# Supplementary Note: Mutations in a Nanobody Against a DUF1488 Domain-Containing Protein

Trp31, a large aromatic residue on a target β-strand, was the most distinctive feature of this site. Val33 lay on the same strand, with acidic Asp14 and Glu17 to one side and Arg80 and Leu81 on a nearby loop. The target was a DUF1488 domain-containing protein from *Undibacterium arcticum*; the binder was a nanobody. All structures and outcomes were computed, and none has been confirmed by experiment.

Target sequence: MDISFPRDIEAHIDPSEGVAFQAIVDGDRVWCVISREALEDHFDLTSSSGQSWVSTFNQNRGRIEEVATRLLERSSGTERLLSTGDF

Starting binder sequence: QVQLQESGGGLVQAGGSLRLSCAASGSVSSIYAMGWYRQAPGKEREFVATIRFLGSTDYADSVKGRFTISRDNAKNTVYLQMNSLKPEDTAVYYCAVNLQFPKGLVENVDYWGQGTQVTVSS

The predicted pose of the binder on its target:
């Protein structure tokens, strides 16, 4: 399974879920989300502001992408929500 | 490239029900949300309902409690269950795809279906 994370589309807020970002899985673009709770619990998110969510994601993107890779690999691309328990 | 095919429109009496379907094909993994818009004669196209890839939904105030959007991920198909239909629900209903988080604006829709007519008689 070949997984990468393009940067041509900015991460953005899904208010119900968290911060949405893209992966490429075997050549296909796929949406992933890191939950607001995971950002709070593991990455020091201290504000409910949408800008805070995206800046926290961007500051920690490398570690979040490592977790996303493991989730996508173990689920064959079917699990796309990174919850607080995945860290 | 996403192609959309709507079905399920028709004529129904007030108080009745219809279920619309919209199947997506092509580059479906990049779809963030699918939804429905409608356009009555002489009116602007307006938002009805949307469902995002993780299952969260939003509805226009005029349809809340009467319409339910749902999704079958295996078939890349969304459904709009329309109950308690009123004559003011008469419109062409368009399936819509957003490649990013939808804001309910017509100009932000990335792909449109051909539309299906819903007519509610009194």
């Amino acid at each position: 399974m070949d997984i990468s994370f393009p940067r041509d589309i900015e991460a953005h807020i899904d208010p119900s879920e968290g911060v949405a970002f893209q992966a490429i899985v075997d050549g296909d673009r796929v949406w992933c989300v890191i939950s607001r709770e995971a950002l709070e619990d593991h990455f020091d998110l201290t504000s409910s502001s949408g800008q805070s969510w995206v800046s926290t994601f961007n500051q920690n993107r490398g570690r979040i992408e490592e977790v996303a890779t493991r989730l996508l690999e173990r689920s064959s691309g079917t699990e796309r929500l990174l919850s607080t328990g995945d860290f | 490239q996403v192609q959309l095919q709507e079905s399920g429109g028709g004529l129904v009496q007030a108080g009745g029900s219809l279920r619309l379907s919209c199947a997506a094909s092509g580059s479906v993994s990049s779809i963030y949300a699918m939804g429905w818009y409608r356009q009555a004669p002489g009116k602007e196209r307006e938002f009805v309902a949307t469902i995002r890839f993780l299952g969260s939904t939003d509805y226009a105030d005029s349809v809340k409690g009467r319409f339910t959007i749902s999704r079958d991920n295996a078939k890349n198909t969304v459904y709009l269950q329309m109950n308690s239909l009123k004559p003011e629900d008469t419109a062409v209903y368009y399936c819509a795809v957003n490649l990013q988080f939808p804001k309910g604006l017509v100009e932000n829709v990335d792909y449109w279906g051909q539309g299906t007519q819903v007519t509610v008689s009194s």

Numbering is sequential along each chain, not an antibody scheme. "The template" means the best design so far, on which each mutant was built.

## 1. Arg52His and Phe53Leu

Both mutations fell in CDR2. Arg52 formed a salt bridge with target Asp14 and a hydrogen bond to Ser16, while Phe53 packed against Trp31, Val33 and Arg80. The predicted grip of the Arg52His/Phe53Leu variant on the target loosened greatly, and the template was retained. His52 had no steady target contact, and Leu53 lost Arg80. Histidine is mostly uncharged at neutral pH, which may have weakened its attraction to Asp14.

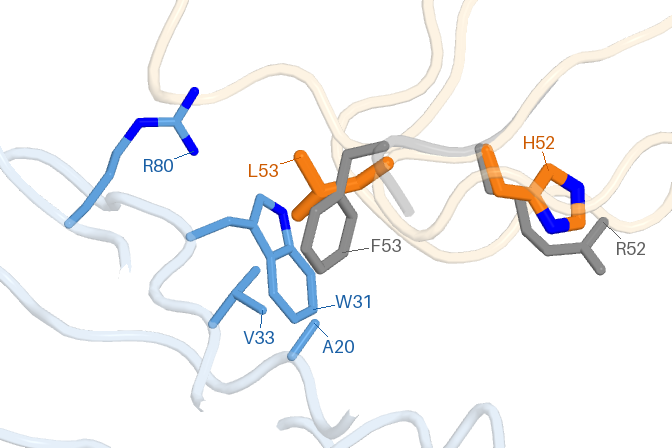
Arg52His and Phe53Leu, with the old side chains in gray, the new ones in orange and target residues Ala20, Trp31, Val33 and Arg80 in blue. The close-ups each come from a single predicted structure, whose polar contacts are dashed; the text follows the consensus of the predictions, so the two can differ.

## 2. Arg52Lys and Phe53Trp

The same two CDR2 positions were changed, this time keeping a positive charge at 52 and an aromatic ring at 53. The starting contacts were those described above. It seems from the prediction that Arg52Lys with Phe53Trp, when placed in the template, was strongly unfavorable to binding; the template stood. No reliable pose emerged, so contacts cannot explain the result. The extra bulk of tryptophan may have been hard to accommodate.

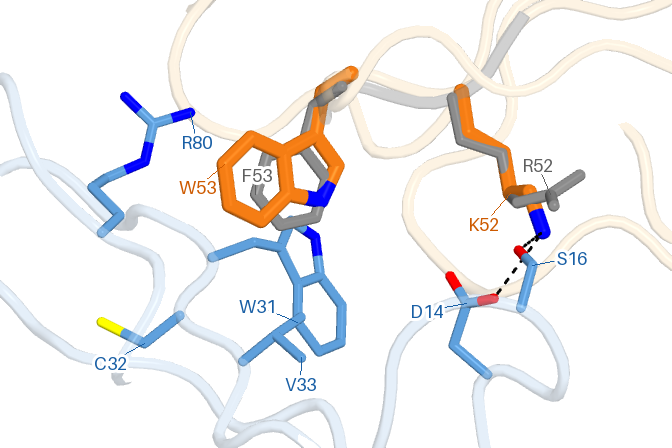
Arg52Lys and Phe53Trp near target residues Asp14, Ser16, Trp31, Cys32, Val33 and Arg80.

## 3. Phe101Trp

Phe101, in CDR3, packed against target His12, Asp14 and Pro15, and its backbone hydrogen-bonded to His12. In this model, Phe101Trp appeared to leave the binder worse at binding the target, so it was not carried forward. Trp101 still packed against Asp14 and Pro15 but lost both contacts with His12. The larger side chain may have fitted poorly here.

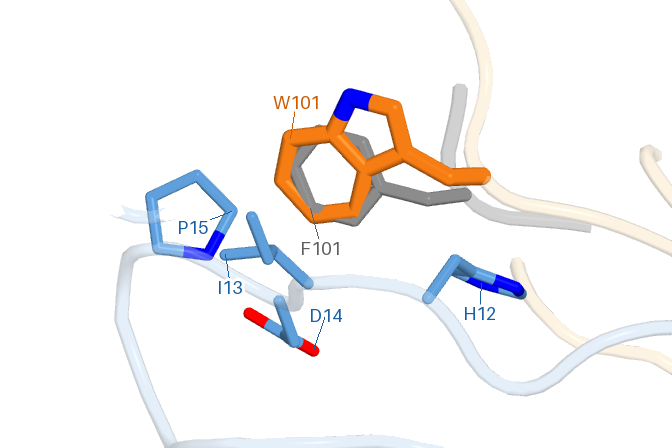
Phe101Trp near target residues His12, Ile13, Asp14 and Pro15.

## 4. Tyr32Leu and Ser56Asn

Tyr32, in CDR1, packed against target His12, Asp14, Ala20 and Trp31 and hydrogen-bonded to Asp14. Ser56, in CDR2, hydrogen-bonded to Glu17. The Tyr32Leu/Ser56Asn variant of the binder was predicted to lose a great deal of affinity, and the template was kept. The new side chains could not be placed with confidence. Leucine has no hydroxyl group with which to replace tyrosine's hydrogen bond, a possible cause of the loss.

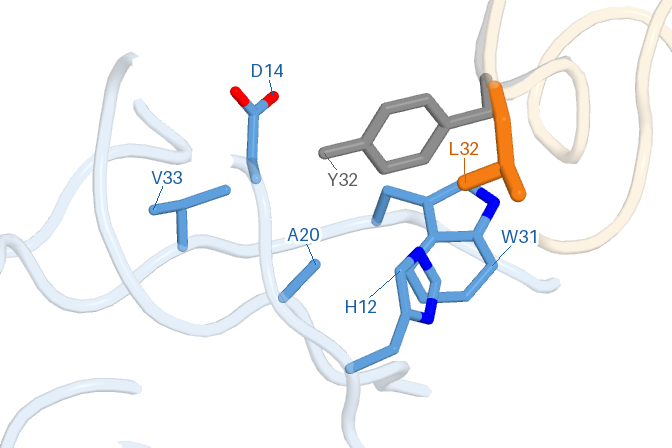
Tyr32Leu near target residues His12, Asp14, Ala20, Trp31 and Val33.

## 5. Arg52Lys and Leu99Lys

Arg52 again supplied the salt bridge with target Asp14 and the hydrogen bond to Ser16. Leu99, in CDR3, contributed a backbone hydrogen bond to Trp31. The predicted grip of the Arg52Lys/Leu99Lys variant loosened, and the template did not change. Yet Lys52 kept both polar contacts and also packed against Asp14, while Lys99 kept its backbone bond. The listed contacts therefore do not explain the loss.

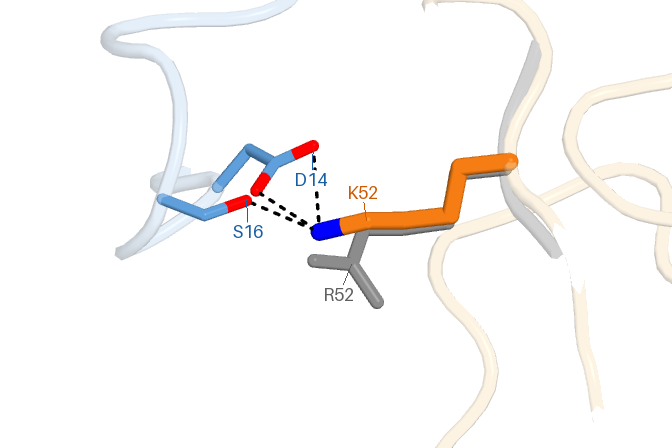
Arg52Lys near target residues Asp14 and Ser16.

## 6. Phe53Met

This mutant changed Phe53 alone, replacing the ring that packed against target Trp31, Val33 and Arg80 with a flexible nonpolar chain. It seems from the prediction that Phe53Met, when placed in the template, was strongly unfavorable to binding, and it was discarded. Met53 still packed against Trp31 and Val33 but not Arg80. Elsewhere, Tyr32 lost its packing against Asp14, and Arg52 its hydrogen bond to Ser16. The missing aromatic ring probably mattered.

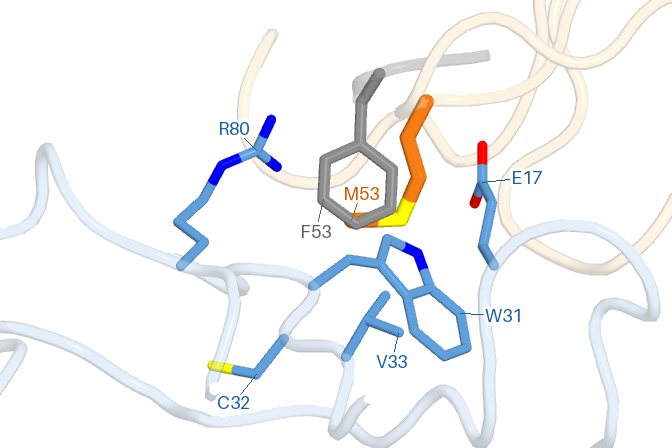
Phe53Met near target residues Glu17, Trp31, Cys32, Val33 and Arg80.

## 7. Ser56Asn

Here Ser56Asn was tested without a change at Tyr32. Ser56 hydrogen-bonded to target Glu17. In this model, Ser56Asn appeared to leave the binder far better at binding the target, and it entered the template. Asn56 made the same hydrogen bond, so the contacts do not account for the size of the gain; its longer polar side chain may have suited Glu17 better. The result also shifts suspicion for the fourth mutant's loss toward Tyr32Leu.

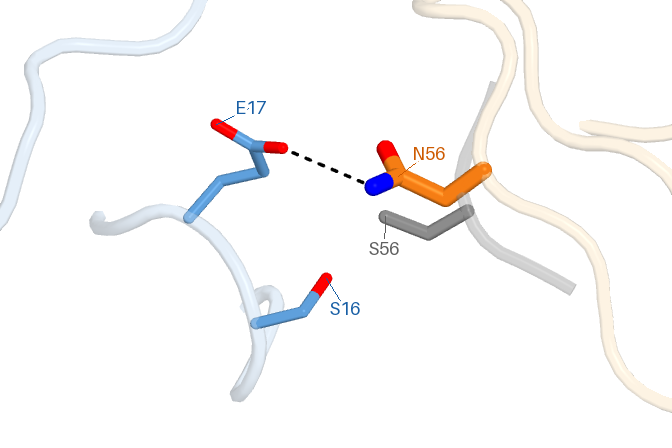
Ser56Asn near target residues Ser16 and Glu17.

## 8. Arg52Leu and Asn56Thr

Arg52 paired with target Asp14 and hydrogen-bonded to Ser16; the newly installed Asn56 hydrogen-bonded to Glu17. The Arg52Leu/Asn56Thr variant of the binder was predicted to lose a great deal of affinity, leaving the template as it was. Both new side chains packed against Pro15 instead, and their polar contacts with Asp14, Ser16 and Glu17 disappeared. Leucine cannot form a salt bridge, which plausibly contributed.

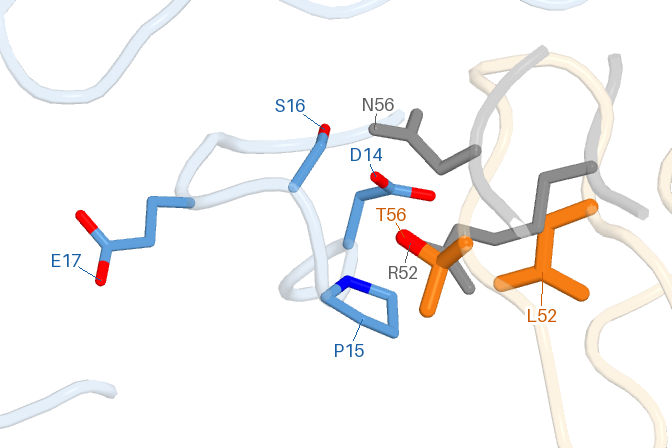
Arg52Leu and Asn56Thr near target residues Asp14, Pro15, Ser16 and Glu17.

## 9. Leu54Tyr and Asn56Ser

Leu54, in CDR2, packed against target Glu17, Val33, Arg80 and Leu81, beside Asn56 and its bond to Glu17. The predicted grip of the Leu54Tyr/Asn56Ser variant loosened, and the template was retained. Tyr54 gained hydrogen bonds to Asp14 and Ser16 and kept most of the packing, but Ser56 only grazed Ser16. Arg52 lost its salt bridge with Asp14, perhaps because the new tyrosine competed for that residue.

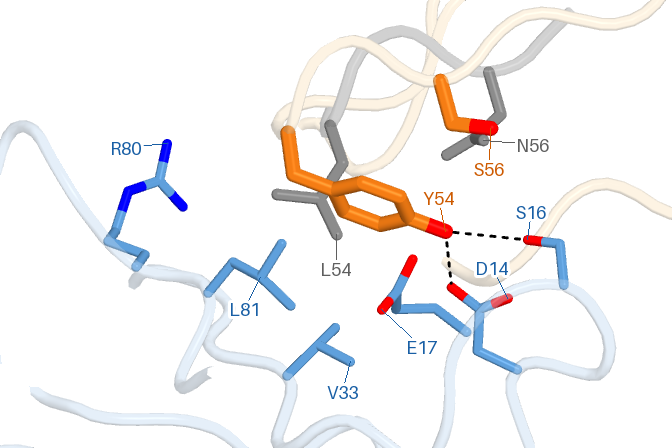
Leu54Tyr and Asn56Ser near target residues Asp14, Ser16, Glu17, Val33, Arg80 and Leu81.

## 10. Leu54Phe

Leu54 was then changed alone, exchanging its packing against target Glu17, Val33, Arg80 and Leu81 for that of a larger aromatic side chain. It seems from the prediction that Leu54Phe, when placed in this template, was strongly unfavorable to binding; it was not adopted. With no dependable pose for Phe54, the contacts offer no explanation.

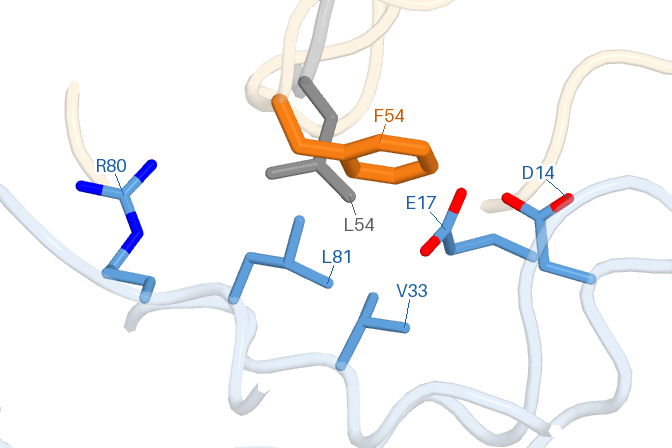
Leu54Phe near target residues Asp14, Glu17, Val33, Arg80 and Leu81.

## 11. Phe101Pro and Lys103Pro

Both mutations lay in CDR3, flanking an existing Pro102. Phe101 packed against target Asp14 and Pro15 and hydrogen-bonded to His12 through its backbone; Lys103 had no steady contact. In this model, Phe101Pro with Lys103Pro appeared to leave the binder better at binding the target, and both were carried forward. Pro101 packed against His12, Ile13, Asp14, Ala20 and Trp31, while Pro103 only brushed Asp14. Proline's compact, nonpolar ring may have fitted closely at 101, but the two effects cannot be separated.

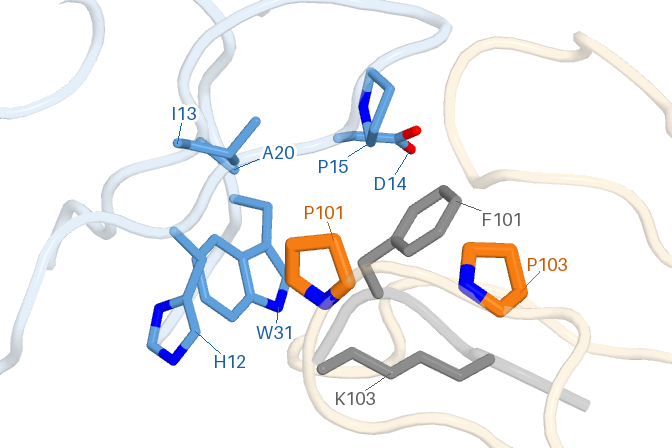
Phe101Pro and Lys103Pro near target residues His12, Ile13, Asp14, Pro15, Ala20 and Trp31.

## 12. Leu54Phe and Asp58Thr

Leu54Phe was tried again, now on the proline-containing template and beside Asp58Thr. Leu54 packed against target Val33 and Leu81, and Asp58, also in CDR2, just reached Ser16. The Leu54Phe/Asp58Thr variant of the binder was predicted to gain affinity and became the template. Phe54 packed against Glu17, Val33 and Leu81; Thr58 had no steady contact. The larger ring may have covered more nonpolar surface. Whether the prolines or Asp58Thr made Phe54 acceptable remains unresolved.

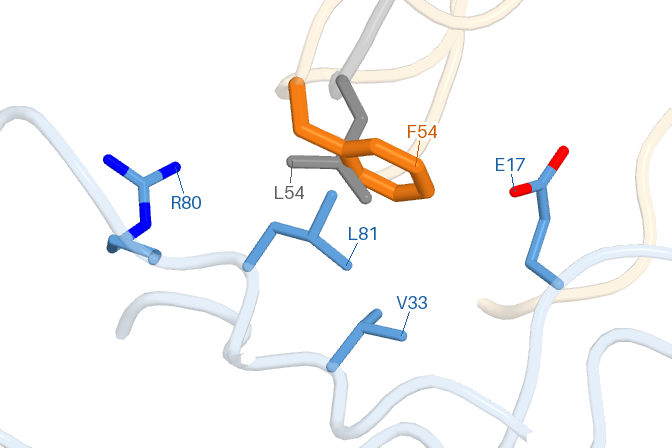
Leu54Phe near target residues Glu17, Val33, Arg80 and Leu81.

## 13. Arg52Phe and Phe53Tyr

In the new template, Arg52 formed salt bridges with both target Asp14 and Glu17, and Phe53 packed against Trp31, Cys32, Val33 and Arg80. The predicted grip of the Arg52Phe/Phe53Tyr variant loosened greatly, so the template remained in place. The model gave no trustworthy pose. Phenylalanine's lack of charge at 52, facing two acids, is one plausible cause.

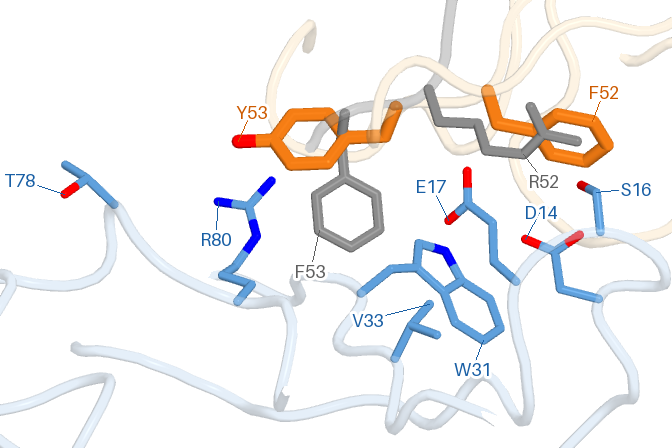
Arg52Phe and Phe53Tyr near target residues Asp14, Ser16, Glu17, Trp31, Val33, Thr78 and Arg80.

## 14. Asn56Thr and Pro103Leu

Asn56 both hydrogen-bonded to and packed against target Glu17, whereas Pro103 merely brushed Asp14. It seems from the prediction that Asn56Thr with Pro103Leu, when placed in the template, was strongly unfavorable to binding; neither was kept. Thr56 retained the hydrogen bond but not the packing, and Leu103 had no steady contact. Arg52 also lost its salt bridge with Glu17. Threonine's shorter side chain may have covered Glu17 less well.

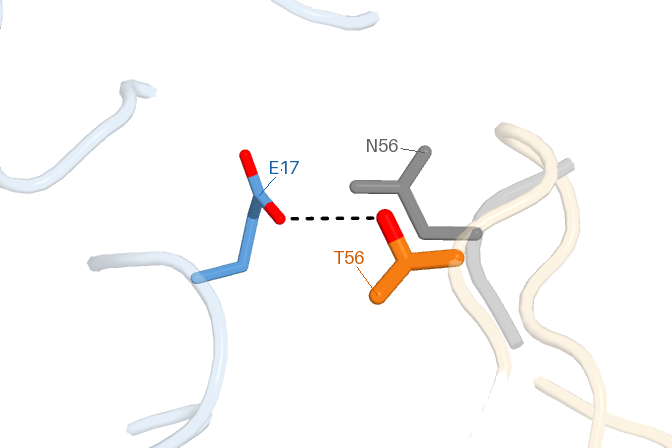
Asn56Thr near target residue Glu17.

## 15. Phe53Ile and Phe54Leu

Phe53 packed against target Trp31, Cys32, Val33 and Arg80, and Phe54 against Glu17, Val33 and Leu81. In this model, Phe53Ile with Phe54Leu appeared to leave the binder far worse at binding the target, and the template was unchanged. Ile53 only skimmed Arg80; Leu54 packed against Val33, Arg80 and Leu81. In CDR1, Ser29 and Ser30 lost their hydrogen bonds to the backbone of Arg29. Isoleucine, smaller and without a ring, probably filled the space beside Trp31 poorly.

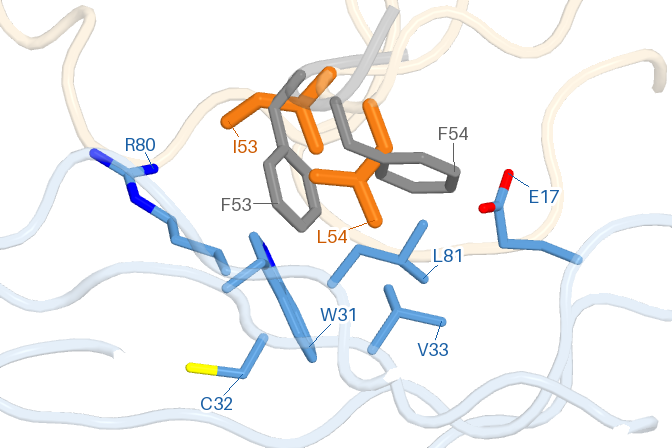
Phe53Ile and Phe54Leu near target residues Glu17, Trp31, Cys32, Val33, Arg80 and Leu81.

## 16. Ser29His and Phe53Asp

Ser29 packed against target Asp28 and hydrogen-bonded to the backbone of Arg29, while Phe53 held its place over Trp31, Cys32, Val33 and Arg80. The Ser29His/Phe53Asp variant of the binder was predicted to lose affinity, and the template was kept. Asp53 formed a salt bridge with Arg80 but abandoned the other packing, and His29 made only marginal contacts. One new charge pair probably did not repay the lost nonpolar contact.

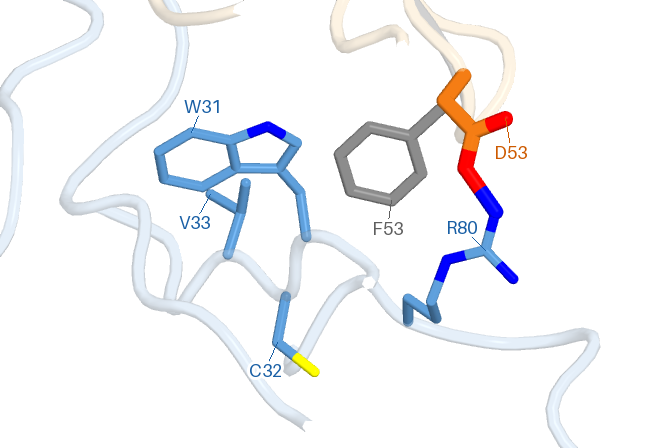
Phe53Asp near target residues Trp31, Cys32, Val33 and Arg80.

## The best design and what this target wants

The best design was the template from the twelfth mutant, carrying Leu54Phe, Ser56Asn, Asp58Thr, Phe101Pro and Lys103Pro. Its predicted advantage over the starting binder was large.

Final binder sequence: QVQLQESGGGLVQAGGSLRLSCAASGSVSSIYAMGWYRQAPGKEREFVATIRFFGNTTYADSVKGRFTISRDNAKNTVYLQMNSLKPEDTAVYYCAVNLQPPPGLVENVDYWGQGTQVTVSS

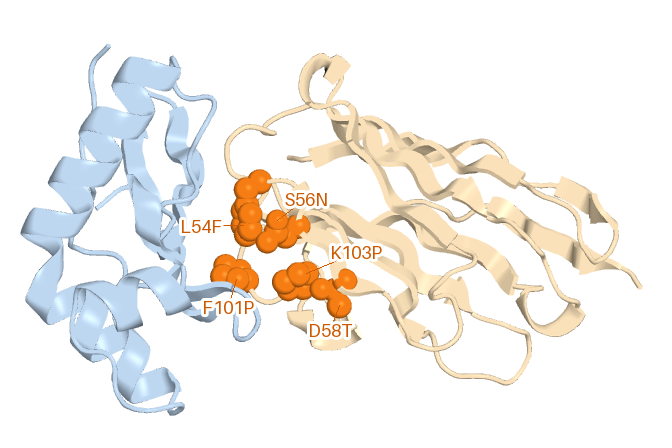
The whole final complex, with the target in pale blue, the binder in pale orange and the side chains that differ from the start as orange spheres.

The predictions favor phenylalanine at 53, over target Trp31, Val33 and Arg80. Methionine failed there alone; leucine, isoleucine, tryptophan, tyrosine and aspartate failed in pairs, so their individual costs are less certain. At 52 they favor arginine facing Asp14 and Glu17. Every replacement came with another mutation, but uncharged leucine and phenylalanine are poor prospects, and even lysine was never part of a gain.

Asparagine at 56, next to Glu17, has the clearest support, having been tested alone. Serine and threonine returned there only in losing pairs. Tyrosine at 32 appears worth keeping for its contacts with Asp14 and Trp31. At 101, compact proline is favored over bulky tryptophan, although its gain was shared with Pro103. Phenylalanine at 54 suits Val33 and Leu81 only in the right context, since the same mutation failed in an earlier template. The broad lesson is to pair an aromatic contact at Trp31 with positive charge and hydrogen bonding at the acids, and to avoid trading either for the other.